User: The target is the 9.5 kDa culture filtrate antigen cfp10A: MPVILVPSSLRRYTAQQAQVTVEGDTVQSVLDSLVDDLPEMRGHLFTANRLRPFVMVFKNGQDIRLLDGLETPVESRDEIRILASIAGG

The starting design is a 64-residue minibinder: NNLSRAERERLLRKRLLLRSFRSFEREVMKEGIREAKSGEELARVFREMRDLADEVMEWLEEIN

Structure prediction before any mutation:
């Protein structure tokens, strides 16, 4: 299962865990699994089923906008880092 | 090139992060400011920018 590096501002929803693991084989499916497991994060990451503009997602240190966006493939040893604002909720 | 492989990788990650943030600034932050139609909307944009900058600074501390 890939590791999700949770932004500091959202760790209130992960019991202060900096990392969580979820199932998924694309960035989209990883993020869907994350917010399904932690529903209070949904409004901070998505609006109208789209990633909020001020959310950045990196796979192994590379911005997914420089890859395939939300369709970027994810493998079990990948690290997915989310940068997000609490104000976006 | 006399840099170690680890040093080259660290420099590359910093450079990619800077490029990502500068592109984000141009494409997302500027657009949010331009489209704000009230002082409240503009304040929200700046709060989101501030929060994101704090997350980037934390990440940069990890890289160093």
């Amino acid at each position: 299962m890939p590791v999700i590096l949770v932004p500091s501002s959202l760790r209130r929803y992960t019991a202060q865990q900096a990392q969580v693991t979820v199932e998924g084989d694309t960035v989209q499916s990883v993020l869907d699994s994350l917010v399904d497991d932690l529903p209070e994060m949904r409004g901070h990451l998505f609006t109208a089923n789209r990633l909020r503009p001020f959310v950045m997602v990196f796979k192994n240190g590379q911005d997914i906008r420089l890859l395939d966006g939300l369709e970027t493939p994810v493998e079990s040893r990948d690290e997915i880092r989310i940068l997000a604002s609490i104000a976006g909720g | 090139n006399n840099l170690s492989r680890a040093e080259r990788e660290r420099l590359l990650r910093k450079r990619l992060l800077l490029r990502s943030f500068r592109s984000f600034e141009r494409e997302v932050m500027k657009e949010g400011i331009r489209e704000a139609k009230s002082g409240e909307e503009l304040a929200r944009v700046f709060r989101e920018m501030r929060d994101l900058a704090d997350e980037v600074m934390e990440w940069l501390e990890e890289i160093n």

How does it sit on the target?

Expert: It uses two helices. On the first, Leu17 and Ser20 touch target Phe58, while Phe24 and Val28 meet target Pro53 and Phe54. On the second, Leu52 and Trp59 cover target Leu83, with acidic side chains reaching target Ser8, Ser9, Arg81 and Ser85. All structures and outcomes here are computed, and none has experimental support.

User: Is Ser20Thr with Val28Thr harmful or helpful?

Expert: Very helpful, by prediction, and both mutations carry forward. Thr20 still touches target Phe58 and Asp63 but loses the hydrogen bond to Asp63. Thr28, like valine, lies against target Pro53 and Phe54. These contacts don't explain the gain, and neither mutation can take sole credit.

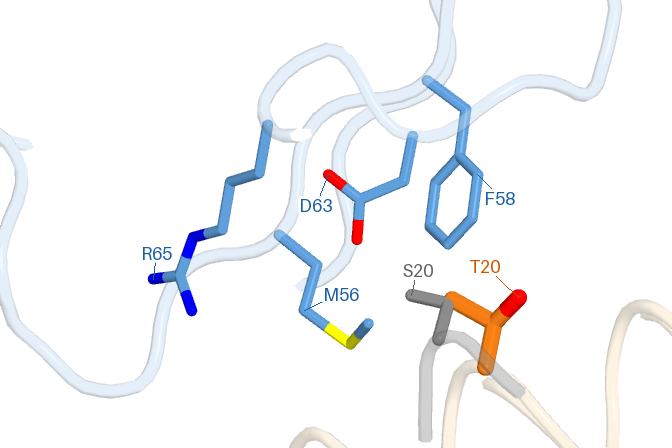
Ser20Thr, with the old side chain gray, the new one orange, and target Met56, Phe58, Asp63 and Arg65 blue. In every panel, a dashed line is a polar contact in that particular model; the text goes by what most predictions agree on, which may be fewer bonds.

User: Does Asp51Ser make the binder stick better?

Expert: Yes, predicted binding improves, making this the best design so far. Asp51 hydrogen-bonds to target Ser85. Serine instead bonds to the backbone of target Ile86, while binder Glu48 gains a bond to Ser85. That rearrangement may outweigh binder Phe24 losing touch with target Phe54.

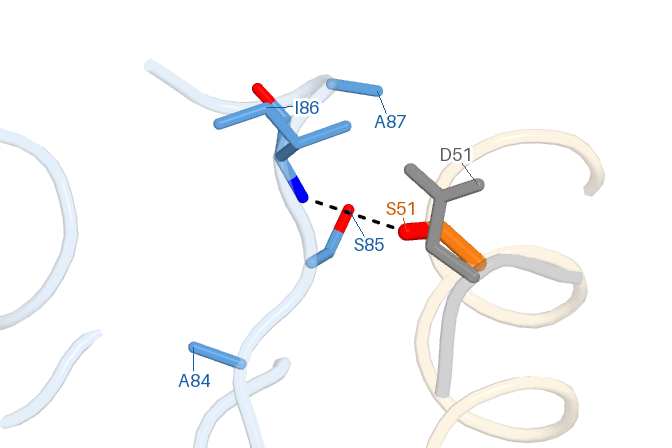
Asp51Ser beside target Ala84, Ser85, Ile86 and Ala87.

User: Does Val45Leu with Trp59Val make the association less stable?

Expert: Yes, it is predicted to be less stable, so neither stays. Leu45 rests on target Phe54, which valine only grazes. However, Trp59 spans target Phe58, Gly61, Arg81 and Leu83, whereas Val59 reaches only Arg81. Losing the broad ring probably costs more than leucine adds.

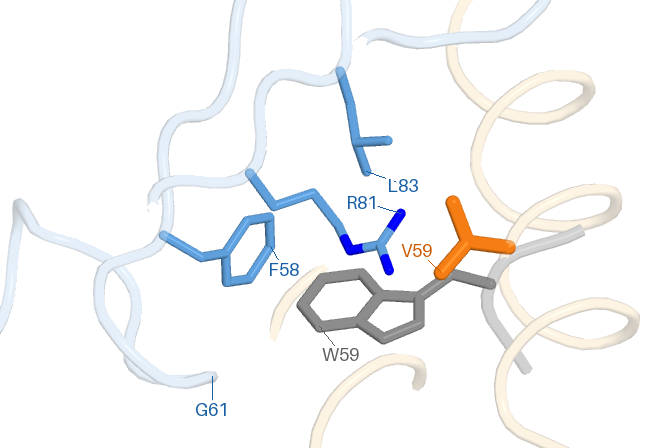
Trp59Val beside target Phe58, Gly61, Arg81 and Leu83.

User: What is your verdict on Phe24Val: help, hindrance or neither?

Expert: A large predicted hindrance, so Phe24 stays. Both side chains touch target Met56 and Arg65, but the smaller valine presumably fills that space less fully than an aromatic ring.

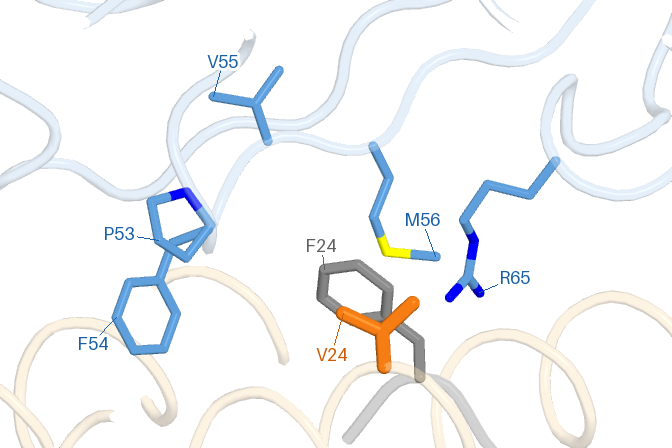
Phe24Val beside target Pro53, Phe54, Val55, Met56 and Arg65.

User: Is Ser51Tyr with Trp59Tyr helpful or harmful?

Expert: Very harmful, the prediction says, and both are dropped. Tyr51 still touches target Ser85 but lacks serine's bond to the Ile86 backbone, and binder Glu48 loses a bond to Ser85. Tyr59 keeps target Arg81 and Leu83 but gives up Phe58 and Gly61. Either set of losses could matter.

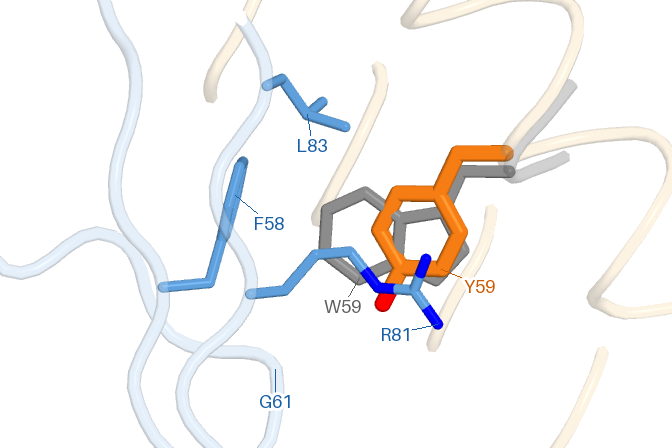
Trp59Tyr beside target Phe58, Gly61, Arg81 and Leu83.

User: Do Leu17Arg and Phe21Leu improve binding?

Expert: No, predicted binding is far worse, and the variant is set aside. Leu17 touches target Phe58 and Phe21 touches target Met56, while neither replacement holds a lasting contact. Binder Glu55 also loses its bonds to the backbone of target Ser8 and Ser9, suggesting a wider disturbance.

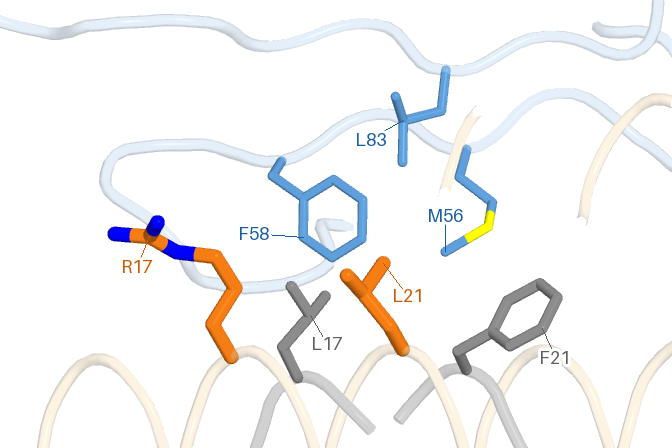
Phe21Leu and Leu17Arg with target Met56, Phe58 and Leu83.

User: Does Glu48Leu destabilize the complex?

Expert: Yes, predicted stability falls sharply, so Glu48 stays. Glutamate lies against target Phe54, Ser85 and Ala87, hydrogen-bonding to Ser85 and the Gly88 backbone. Leucine's side chain cannot make such bonds, a plausible cause, though this variant cannot be placed reliably on the target.

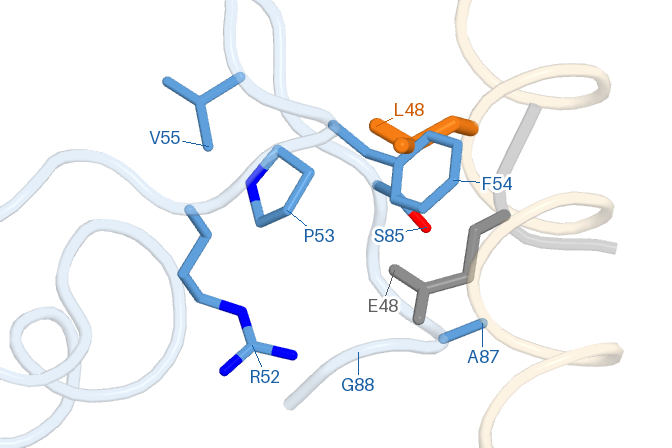
Glu48Leu, laid onto the earlier design's pose, near target Arg52, Phe54, Ser85, Ala87 and Gly88.

User: Is Leu60Val a help, a hindrance or neither?

Expert: A large hindrance in the prediction, and it is dropped. Leu60 has no persistent target contact, and the variant's placement is uncertain, so contacts offer no explanation. Valine suits helices less well and might unsettle the one carrying binder Trp59.

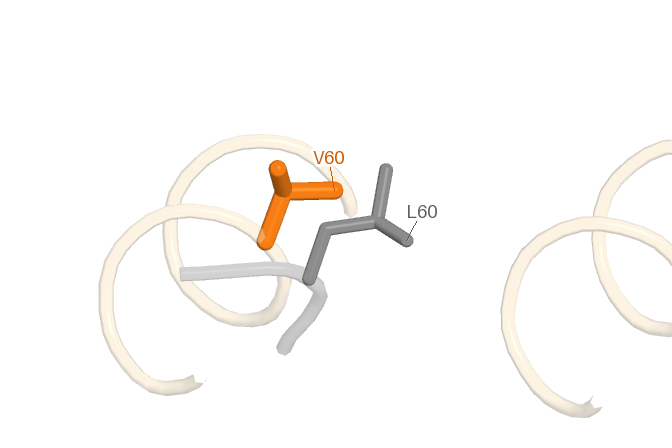
Leu60Val, with no target residue close enough to draw.

User: Is Arg13Glu with Leu17Arg harmful or helpful?

Expert: Helpful, by prediction, and this becomes the best design so far. Neither new residue steadily touches the target, so Leu17's contact with target Phe58 goes. Binder Phe24 gains target Val55, while binder Phe21 and Trp59 lose target Met56 and Gly61, respectively.

Those shifts don't readily explain the gain. Glu13 and Arg17 sit about one helical turn apart, where opposite charges could stabilize the helix. The earlier Leu17Arg variant has arginine at both positions, but it also carries Phe21Leu, so the cause is not isolated.

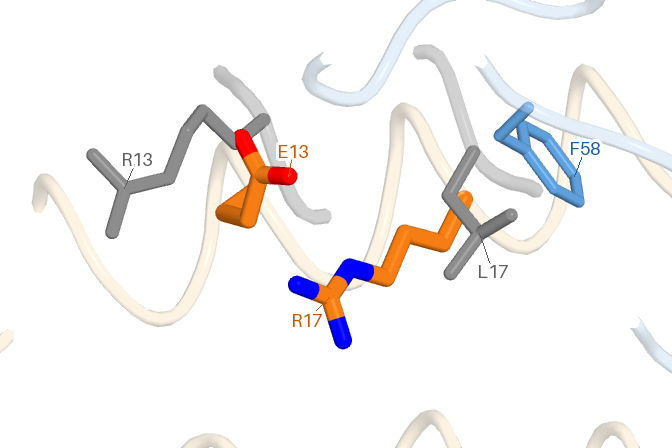
Leu17Arg and Arg13Glu with target Phe58.

User: Does Leu16Arg make the binder hold on better?

Expert: No, predicted binding stays roughly where it is, and Leu16 remains. Neither side chain settles against the target from this spot on the first helix, which may explain the tolerance.

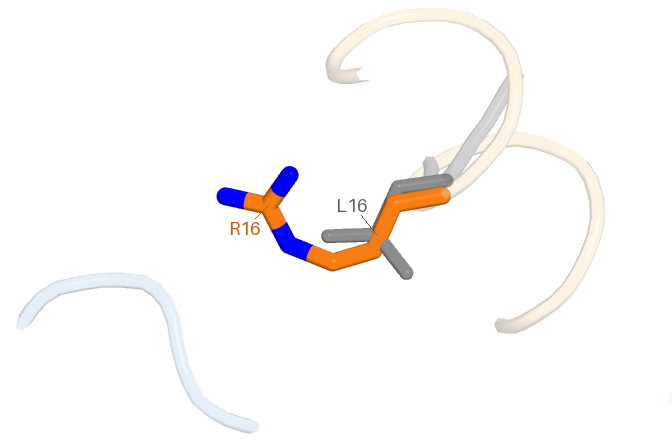
Leu16Arg, with no target residue near enough to show.

User: Do Glu48Arg and Glu58Tyr make the association less stable?

Expert: Yes, the modelled association weakens, and neither is kept. Glu48 forms a salt bridge with target Arg52, whereas arginine puts a like charge there and loses the bonds to target Ser85 and Gly88. Tyr58 only brushes target Ser8, to which Glu58 hydrogen-bonds. Binder Ser51 and Glu55 lose bonds too, and new ones from binder Arg44 and Arg48 to the target's Gly89 backbone apparently don't compensate.

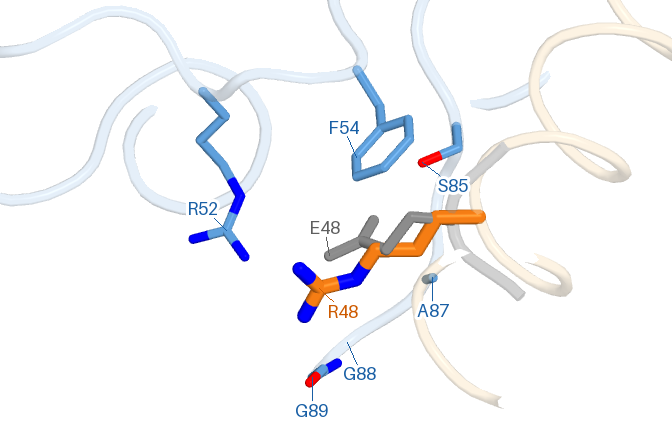
Glu48Arg beside target Arg52, Phe54, Ser85, Ala87, Gly88 and Gly89.

User: What is the verdict on Thr20Ile with Trp59Val?

Expert: A large predicted hindrance, so both are dropped. Ile20 keeps target Phe58 but loses Asp63, while Val59 keeps target Arg81 and Leu83 but loses Phe58. The first helix seems to shift, with Leu16 and Ser23 gaining contacts as Phe24 and Thr28 shed some. Either mutation could be responsible.

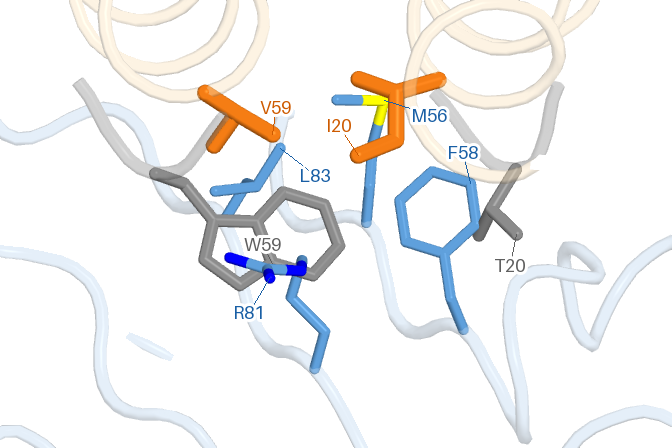
Thr20Ile and Trp59Val, with the old binder laid onto the new pose, near target Met56, Phe58, Arg81 and Leu83.

User: Does Glu58Asp with Trp59Val harm or help?

Expert: It is predicted to do great harm, and neither stays. No dependable placement emerges, so the new contacts are unknown. Shorter side chains might forfeit Glu58's bond to target Ser8 and part of Trp59's cover over target Phe58, Arg81 and Leu83.

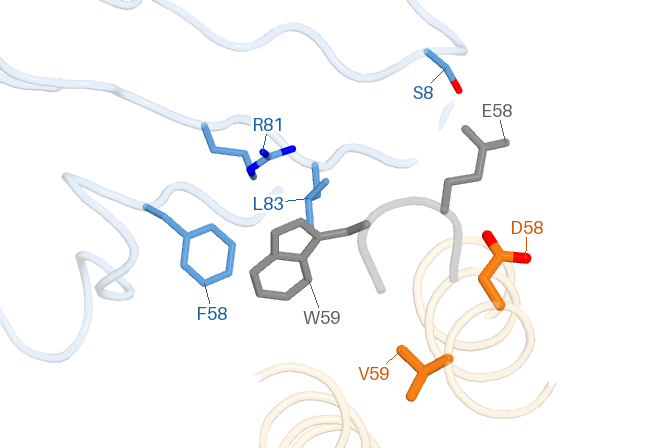
Trp59Val and Glu58Asp, laid onto the earlier design's pose, near target Ser8, Phe58, Arg81 and Leu83.

User: Do Thr28Asn and Trp59Met make the binder stick better?

Expert: No, computed binding is far worse, and both are discarded. Asn28 keeps target Phe54 but loses Pro53. Met59 reaches the same target residues as tryptophan, though a flexible chain may replace a flat ring poorly. Among other shifts, binder Glu48 loses a bond to target Ser85, so the cause is unclear.

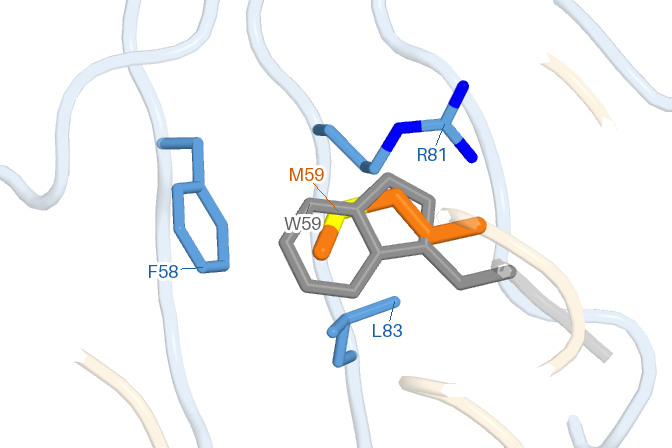
Trp59Met beside target Phe58, Arg81 and Leu83.

User: Is the complex less stable with Thr28Met and Glu48Asn?

Expert: Yes, predicted stability drops, so neither carries forward. Met28 retains threonine's contacts with target Pro53 and Phe54. Asn48 still bonds to target Ser85 but loses the Arg52 salt bridge, the Ala87 contact and the Gly88 bond. Glutamate's charge and reach probably matter here.

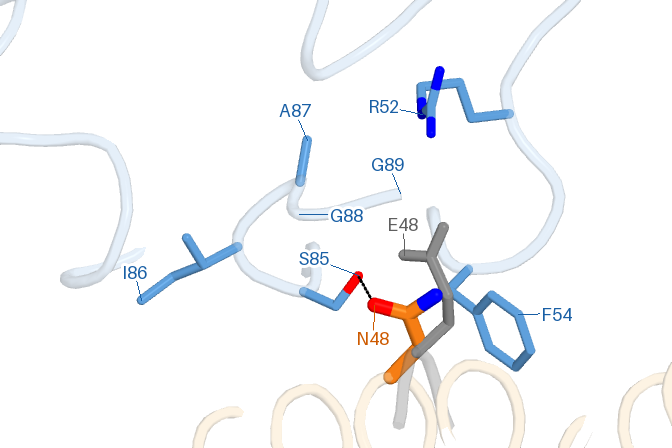
Glu48Asn beside target Arg52, Phe54, Ser85, Ala87 and Gly88.

User: And Gly32Glu: help, hindrance or neither?

Expert: Neither, by prediction, so Gly32 stays. Glutamate adds contacts with target Pro53 and Phe54 that glycine lacks, while binder Thr20 loses target Asp63. The changes may offset each other.

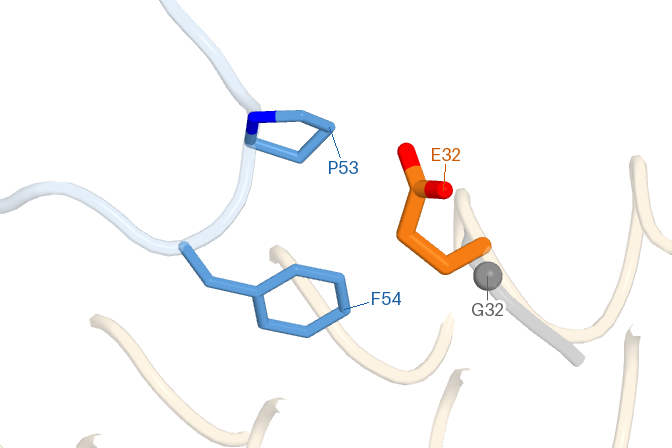
Gly32Glu beside target Pro53 and Phe54.

User: Is Phe24Tyr with Leu52Met harmful or helpful?

Expert: Harmful, the prediction suggests, and both are dropped. Tyr24 gains a hydrogen bond to the backbone of target Pro53 but loses Val55. Met52 keeps leucine's contacts with target Phe54, Met56, Leu83 and Ala84, adding Val55 and Ser85. Contacts alone don't explain the decline, though burying a hydroxyl or ordering a flexible methionine may carry a cost.

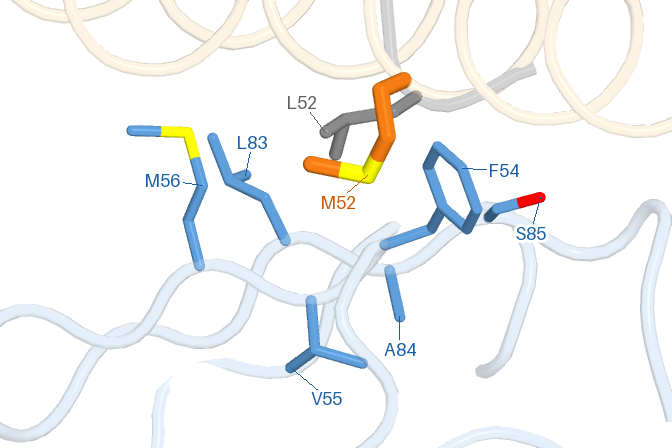
Leu52Met beside target Phe54, Val55, Met56, Leu83, Ala84 and Ser85.

User: Which design is best overall?

Expert: The one carrying Arg13Glu, Leu17Arg, Ser20Thr, Val28Thr and Asp51Ser: NNLSRAERERLLEKRLRLRTFRSFERETMKEGIREAKSGEELARVFREMRSLADEVMEWLEEIN

It is predicted to bind far better than the starting design, with a confidently modelled interface.

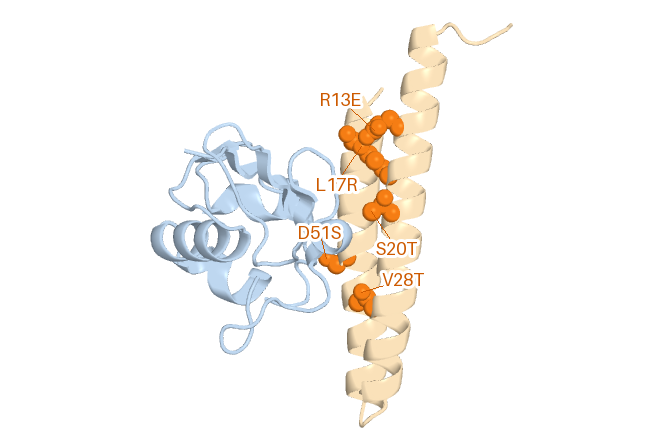
The final complex, with the target pale blue, the binder pale orange and side chains that differ from the start as orange spheres.

User: What does this target want from a binder?

Expert: The predictions favor a hydrophobic center: binder Phe24 against target Val55, Met56 and Arg65, Leu52 against target Phe54, Met56 and Leu83, and Trp59 across target Phe58, Arg81 and Leu83. Beside it, they favor the pair of small threonines at binder positions 20 and 28.

Around that center, they favor polar partners. Binder Glu48 reaches target Arg52, Ser85 and Gly88, and a small Ser51 bonds to the target's Ile86 backbone. Binder Glu55, Glu58 and Glu62 meet target Ser9, Ser8 and Arg81, respectively. Away from the interface, they favor binder Leu60 and the pairing of Glu13 with Arg17.

They disfavor valine at binder positions 24 and 60, and leucine at 48. Every other variant replacing Glu48 or Trp59 also fares worse, although each carries a second mutation. Added contacts alone do not ensure better predicted binding.